Designing a minibinder against SCO1/SenC

A proline in a loop of the electron transport protein SCO1/SenC, from Methylobacteriaceae, draws a small crowd of side chains from the 93-residue helical minibinder examined here. Every structure and binding outcome below is a computational prediction, and none comes from an experiment.

The target sequence: MTPPPRHRSVRRLRPRRARAASLLALLLLPVAAPGLRAEPSARPGPAAAGAGLLAGHFRLVDPAGRTIDSDMLAGKPYGLFFGFTHCPDICPTTLAQLSTALRGIADPDLRIYFVTLDPERDTPAALASYMQSFDPRIVALGSERAAIDEAVASFGVVAERTALPEGRYTYAHTAAVLVVDENGLIADRVSAKMEPMALAARLAPLARPPETAR

The starting binder: GEERRRRKERLERIKKEMEETLEKIEEYLEEHGAGPGDPAYEEWERALEEFEEIFGEDPDEFLEWDGDPTEDDLDEFNEMALLLRIAYKKVQQ

Co-folded model of the target and the binder:
Amino acid sequence: MTPPPRHRSVRRLRPRRARAASLLALLLLPVAAPGLRAEPSARPGPAAAGAGLLAGHFRLVDPAGRTIDSDMLAGKPYGLFFGFTHCPDICPTTLAQLSTALRGIADPDLRIYFVTLDPERDTPAALASYMQSFDPRIVALGSERAAIDEAVASFGVVAERTALPEGRYTYAHTAAVLVVDENGLIADRVSAKMEPMALAARLAPLARPPETAR
Amino acid sequence: GEERRRRKERLERIKKEMEETLEKIEEYLEEHGAGPGDPAYEEWERALEEFEEIFGEDPDEFLEWDGDPTEDDLDEFNEMALLLRIAYKKVQQ
Repeated sequence: MTPPPRHRSVRRLRPRRARAASLLALLLLPVAAPGLRAEPSARPGPAAAGAGLLAGHFRLVDPAGRTIDSDMLAGKPYGLFFGFTHCPDICPTTLAQLSTALRGIADPDLRIYFVTLDPERDTPAALASYMQSFDPRIVALGSERAAIDEAVASFGVVAERTALPEGRYTYAHTAAVLVVDENGLIADRVSAKMEPMALAARLAPLARPPETAR
Repeated sequence: GEERRRRKERLERIKKEMEETLEKIEEYLEEHGAGPGDPAYEEWERALEEFEEIFGEDPDEFLEWDGDPTEDDLDEFNEMALLLRIAYKKVQQ
């Protein structure tokens, strides 16, 4: 059994690329074929190119006090979305779009975890109240700051607390819904900014195949 | 169509923000004479490693990408821009 070949599309790591010199030396001689390399339309965008690069983990707590450990979720895909209840627009809009999409998916065991970035304001009671407006298969998770920060880092989520006037604050963060496969790899990063049926199709991997009708 | 043009316009705005942030980081390092071994330089190297772990390529590859972005792509570019802004803050610490 031979290991799979390395992908040829992986680029070499260089902190800074010397760009100008390579163009000048080669363009004056017709025999050299200095590729204008990429046909931009043939190369996948960053969302597709990044699939399967990271394996994340978390150990967090739902509003009822139950520990949810990603190691115990192995073997079943799940969705993952990071946000907070004081988010003015993107979080409630995303959760509403997810709820609408999930109406088209009949798997009661499907789970999307909504992980708070803001444990100081998003207490278990606050999360429980907030989630009443959304599909019950979307389960809020919180914990102490250290556990949240570990989950953020392991899933490659980018988040930053930003000060606002009068001592208030908000977070800038990854907006995508992560589709985590049965092996714990991020298999897809899904924008909720799409039609509910299209979003449901993108989330279909989270569900068991429906039983075949007889 | 109109949605395709709007997404391309959004992409170009995000790329411009990324370029501006990268320029500020480079200017900061140059102004402070930061090279290998300097905390600011090392912080920037860590940020570039993190960027590649998350997105698969260095920032210049994505700045050169000029395909037709989906909404997924735009979310990813916004995340790239956010990571670079955070890196700039850390470099100045």

That proline is the target's P46, and the binder surrounds it with F62, D73, E76, F77 and M80. The binder's fourth helix runs on past the target's R189, T174, V158 and E160. Each step makes one or more mutations in the parent sequence, meaning the best binder so far, and only an improvement is carried forward.

Step 1 is L83→F, at a fourth-helix leucine resting against the target's V158. In the model, it leaves the binder about as sticky as before. The phenylalanine meets the same valine in a shifted pose, suggesting that either hydrophobic side chain can cover it. L83 stays.

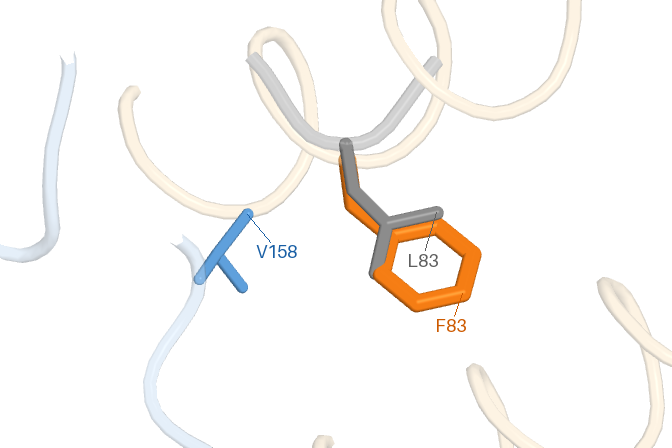
L83→F beside the target's V158, with the old side chain in gray, the new one in orange and target residues in blue. Throughout, dashed lines are the polar contacts of just the one model drawn; the text goes by what most predictions agree on, which may be fewer bonds.

Step 2 combines E45→L, D73→V and K89→H. E45 touches the target's P15, D73 lies against target G45 and P46 while hydrogen bonding to the backbone of A47, and K89 forms a salt bridge with target E160. With these mutations, predicted affinity falls steeply. No reliable pose emerges, so the loss of those polar bonds is only a possible cause.

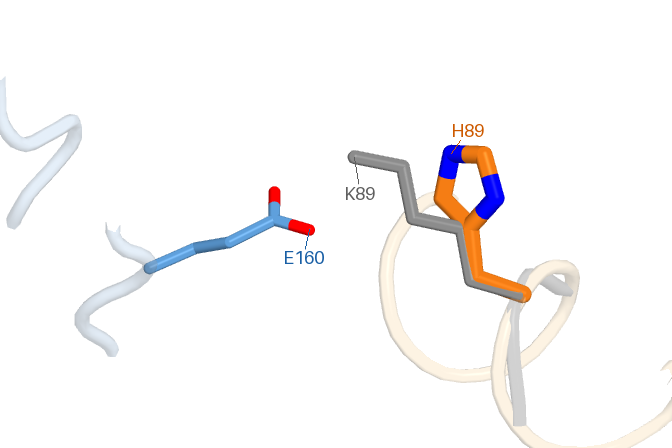
K89→H near the target's E160, with the variant laid onto the earlier pose.

Step 3 brings E52→D, E71→R and I86→V. E52 grazes the target's R11, while E71 and I86, on the fourth helix, lean on target K193 and E160 respectively. The resulting binder is expected to grip far less firmly than the parent sequence, and it cannot be placed with confidence. An arginine near the target's K193 might be repelled, but the three effects cannot be separated.

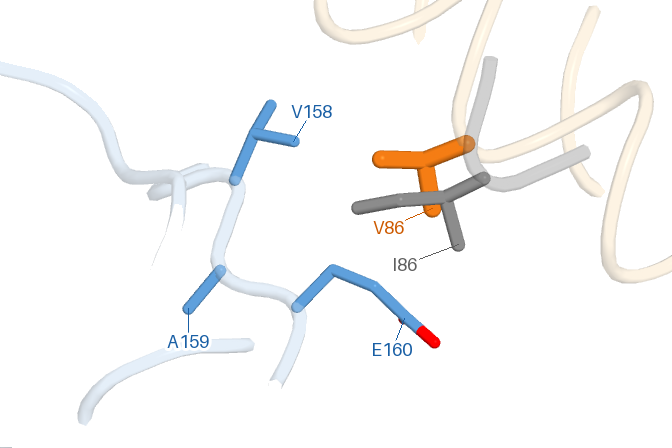
I86→V with the target's V158, A159 and E160.

Step 4 makes E26→D, E45→V and D60→E. E26 just reaches the target's R16, E45 sits on target P15, and D60 pairs with target R19. Computed affinity roughly matches the parent sequence. D26 has no lasting partner, and V45 and E60 make only glancing contact, so the original interactions appear dispensable.

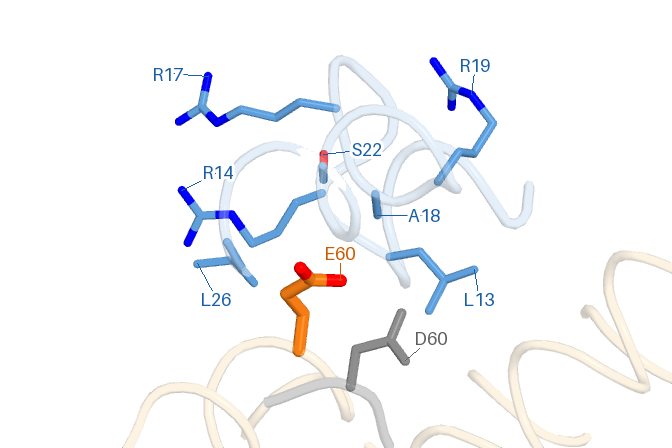
D60→E among target residues including L13, R14, A18 and R19.

Step 5 is E53→R, reversing the charge of a second-helix residue that brushes the target's L54. The prediction: a better binder. The arginine settles against L54 and hydrogen bonds to the backbone of target A153, while the binder's E76 gains contact with target A47 as the pose shifts. Arginine probably suits this spot because it is long and can donate a hydrogen bond to a backbone carbonyl, which a charged glutamate cannot. R53 joins the parent sequence.

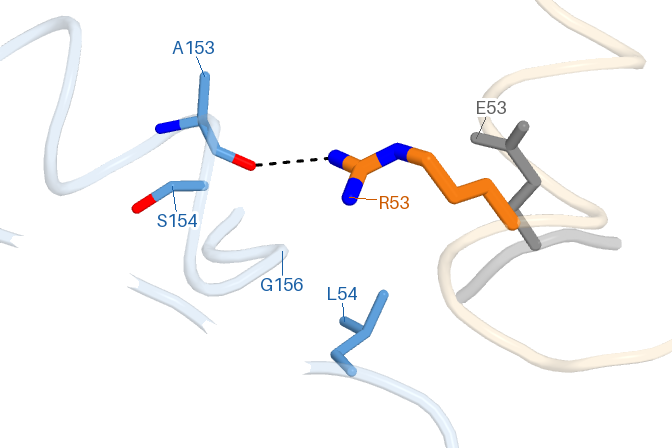
E53→R with the target's L54, A153, S154 and G156.

Step 6, E57→G, removes a loop side chain that has no regular partner on the target. The variant is predicted to bind much like the parent sequence. The glycine stays clear of the target too. The pose shifts, and salt bridges from binder E52 and E61 to target R14 and R43 disappear at little apparent cost.

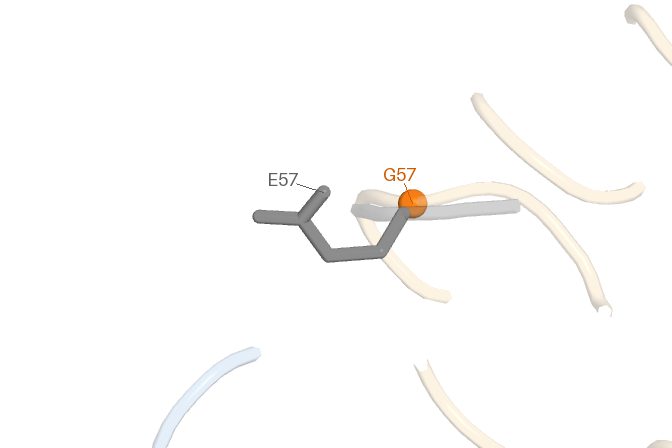
E57→G, with no target residue close enough to draw.

Step 7 is W65→E. This loop tryptophan lies along the target's R43, P44 and G45, hydrogen bonding to the backbone of R43 and P44. As modelled, the mutation makes the binder neither noticeably more nor less sticky. The glutamate only skims R43, and the binder's F62 leaves target P46. The contacts do not explain why so much can be given up so cheaply.

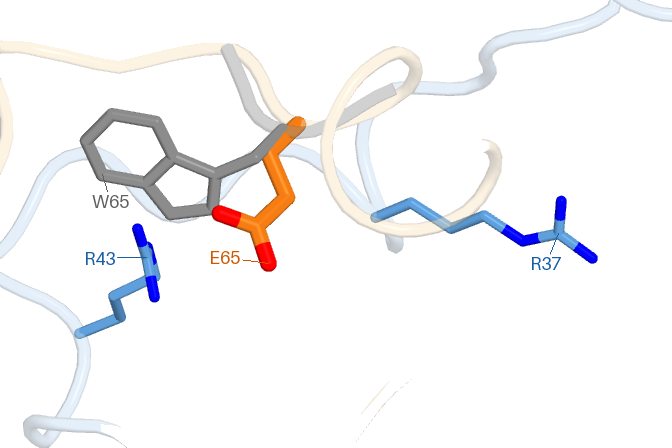
W65→E near the target's R37 and R43, with the old binder laid onto the new pose.

Step 8 groups E45→S, L48→S and D73→E. In the current parent sequence, E45 has no steady partner, L48 touches the target's R11, and D73 holds target G45, P46 and the A47 backbone. Once they are changed, computed affinity drops. Neither serine engages the target, and E73 keeps G45 and P46 but loses the hydrogen bond. Aspartate's shorter reach may suit that backbone better, although losing the leucine could matter too.

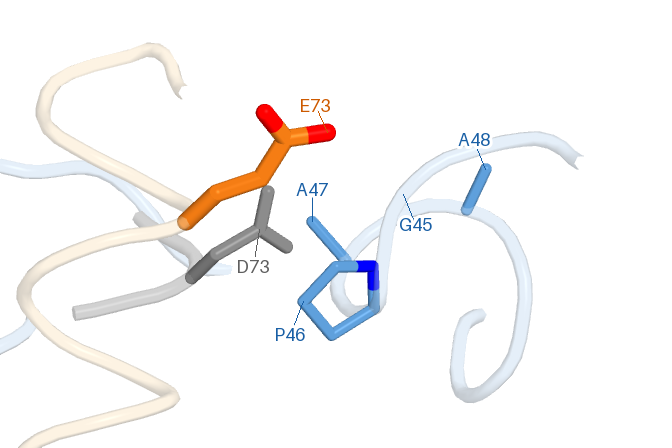
D73→E beside the target's G45, P46, A47 and A48.

Step 9 introduces E61→D, W65→F and E79→D. E61 pairs with the target's R43, and W65 lies along target R43 to G45. E79 hydrogen bonds to target T174 and forms a salt bridge with target R189. Together the mutations yield a binder predicted to grip more firmly.

D61 now pairs with target R16 and makes a backbone hydrogen bond to R43. F65 retains contact with G45, and D79 keeps its bond to T174 while letting go of R189. Smaller side chains may let the binder seat more comfortably, but no single mutation can take the credit. All three enter the parent sequence.

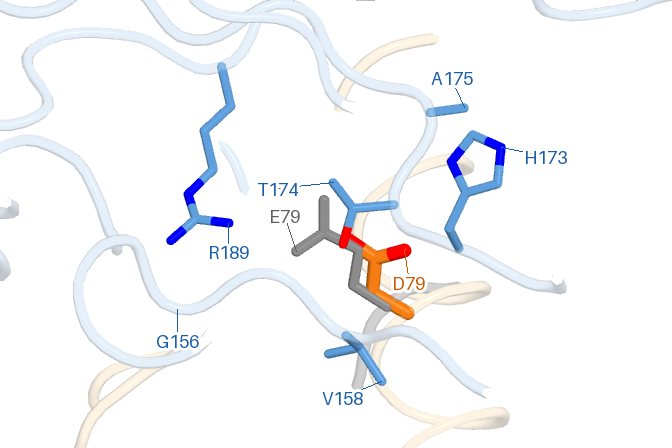
E79→D with target residues including V158, T174 and R189.

Step 10 makes E26→R, F65→E and G67→P. E26 hydrogen bonds to the backbone of the target's R8, F65 rests on target G45, and G67 is a loop residue without a steady contact. Modelled affinity is lower than that of the parent sequence. The binder adopts a different pose, with E65 paired to target R14 and neither R26 nor P67 engaged. Glutamate at 65 is tolerated in step 7, which casts suspicion on the charge reversal at 26, the rigid proline, or the combination.

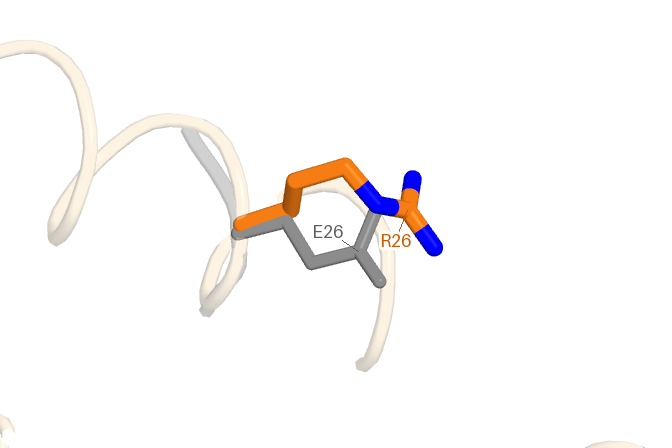
E26→R, with the old binder laid onto the new pose and no target residue near enough to draw.

Step 11, E76→D, shortens a fourth-helix residue that touches the target's P46 and A47 and forms a salt bridge with R189. The computed result: essentially no change in binding. Aspartate keeps P46 and the salt bridge, and hydrogen bonds to the A47 backbone, so the two acids seem to do comparable work.

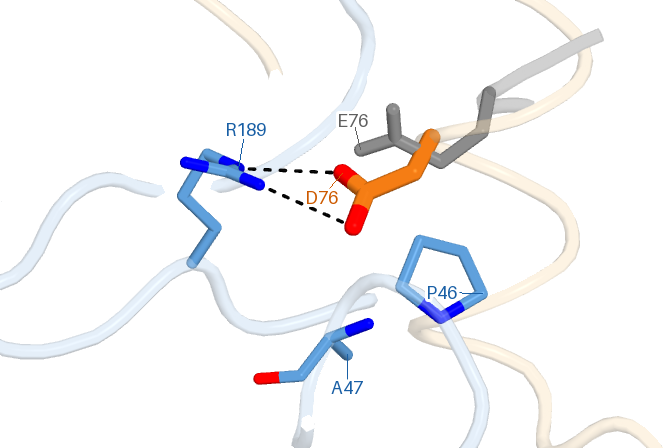
E76→D with the target's P46, A47 and R189.

Step 12 is L22→I, at a first-helix leucine lying against the target's H7 and R11. This variant is expected to bind about as well as the parent sequence. The isoleucine makes no persistent contact, and the binder's D60 loses a salt bridge to R11, suggesting that these interactions contribute little.

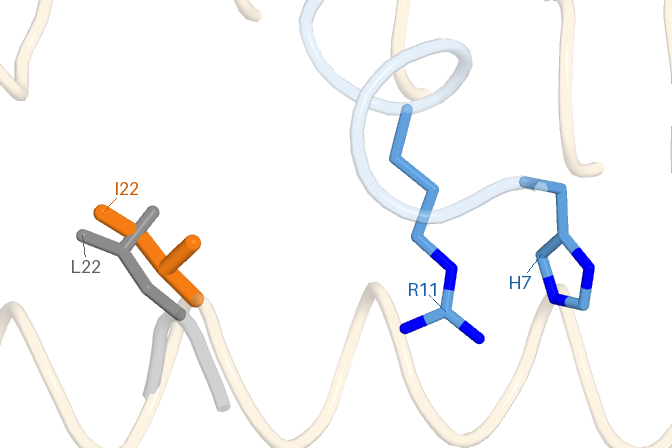
L22→I near the target's H7 and R11.

Step 13 is D79→H, replacing the aspartate that sits against the target's T174 and hydrogen bonds to it. In the prediction, this renders the binder far less sticky. Histidine still touches T174, but it also meets target V158 and bonds instead to the backbone of target G156. The pose shifts, and binder E71 leaves target K193. Both acids tried at 79 bond to T174, so the likely problem is losing that bond or the negative charge, perhaps compounded by the bulk of the ring.

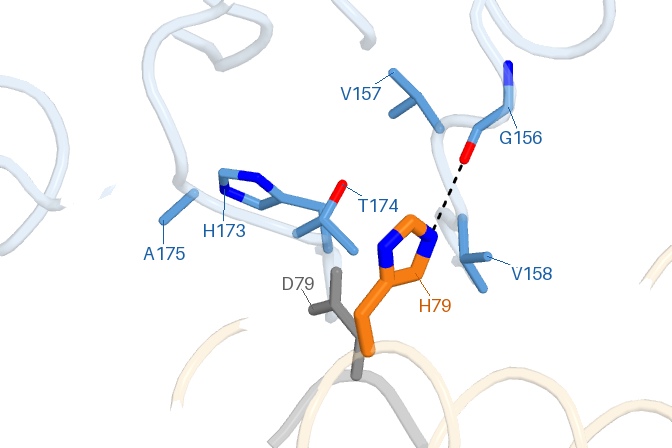
D79→H with target residues including G156, V158 and T174.

Step 14, F62→I, changes a third-helix phenylalanine that leans on the target's P46. With this mutation, predicted affinity holds about steady. Isoleucine does not maintain the contact, and in the shifted pose binder L48 picks up target R12. As in step 7, position 62 seems able to leave the proline without much penalty.

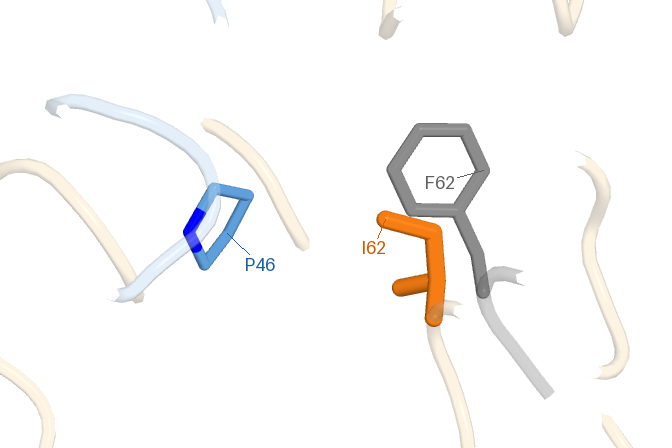
F62→I beside the target's P46.

Step 15 is E76→Y, at the glutamate that touches target P46 and A47 and pairs with R189. It gives a binder expected to hold the target more firmly than the parent sequence does. Tyrosine gives up the salt bridge and lies against P46, A47 and R189 together. Binder F65 moves from target G45 to P46, while binder D73 and M80 come off the proline.

Aromatic rings pack well against both proline and the flat end of arginine. That broad surface plausibly offers more here than the charge of either glutamate or aspartate. Y76 is carried forward.

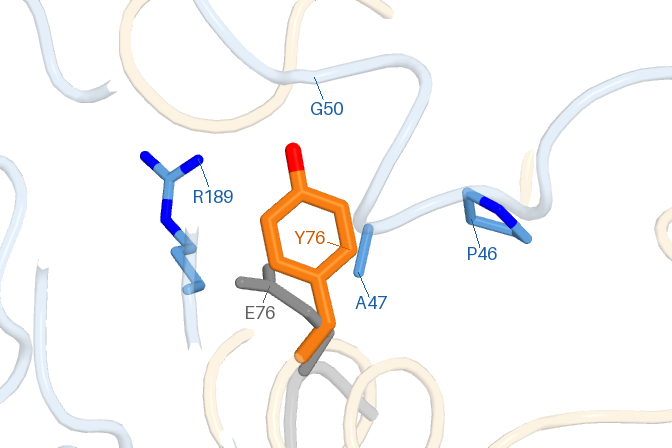
E76→Y with the target's P46, A47, G50 and R189.

Step 16 tries E57→G in the new parent sequence, where the loop glutamate still has no lasting target contact. Computed affinity is again about level. Glycine adds no contact, and binder L29 slips off target V10 without evident consequence.

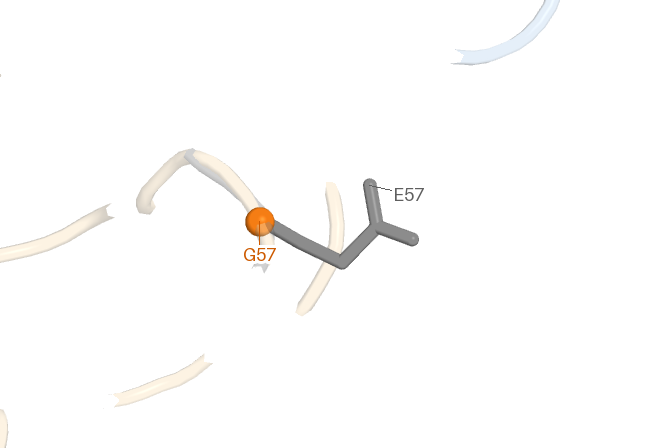
E57→G, with the old binder laid onto the new pose and no target residue within drawing range.

Step 17, E23→D, shortens a first-helix acid that does not consistently reach the target. The prediction: no real change in binding. Aspartate is equally unengaged, which fits a conservative swap at a position with no steady role in the interface.

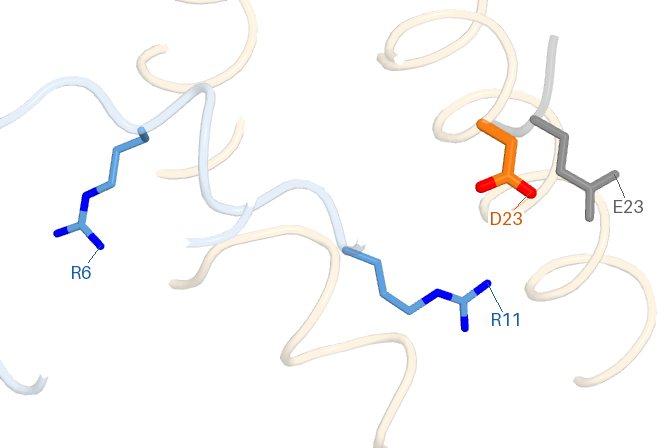
E23→D with the target's R6 and R11.

Step 18 is E19→K, reversing a first-helix charge that forms a salt bridge with the target's R11. In modelled binding, the variant is hardly different from the parent sequence. Lysine loses the bridge and finds no replacement. Salt bridges open to water often contribute little, which may be the case here.

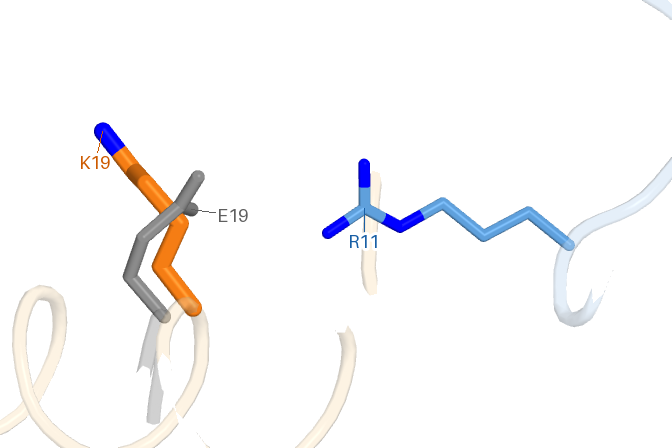
E19→K near the target's R11.

The best design overall is the one from step 15, carrying E53→R, E61→D, W65→F, E76→Y and E79→D. It is predicted to bind far better than the starting binder, and its interface is modelled with confidence.

Its sequence: GEERRRRKERLERIKKEMEETLEKIEEYLEEHGAGPGDPAYEEWERALEEFERIFGEDPDDFLEFDGDPTEDDLDYFNDMALLLRIAYKKVQQ

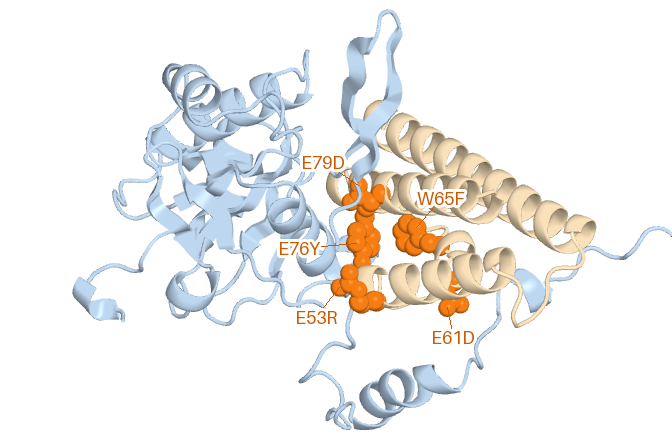
The whole final complex, with the target in pale blue, the binder in pale orange and the side chains that differ from the start as orange spheres.

For this target, the predictions favor an interface carried by the binder's fourth helix. They prefer tyrosine at 76, spanning the target's P46, A47 and R189, and an acid at 79 that hydrogen bonds to target T174. From the second helix, they favor arginine at 53, reaching target L54 and the A153 backbone. Aspartate rather than glutamate at 79 is supported only as a package with D61 and F65.

Aspartate at 73, bonded to the target's A47 backbone, looks worth keeping, as do the binder's E71, I86 and K89, though each is changed only alongside other mutations. Position 83 can cover target V158 with leucine or phenylalanine, and the single mutations at 19, 22, 23, 57 and 62 make little predicted difference. The clearest single thing to avoid is histidine at 79. The predictions also argue for caution with combinations that disturb the fourth helix's polar contacts or put a proline in the loop leading into it.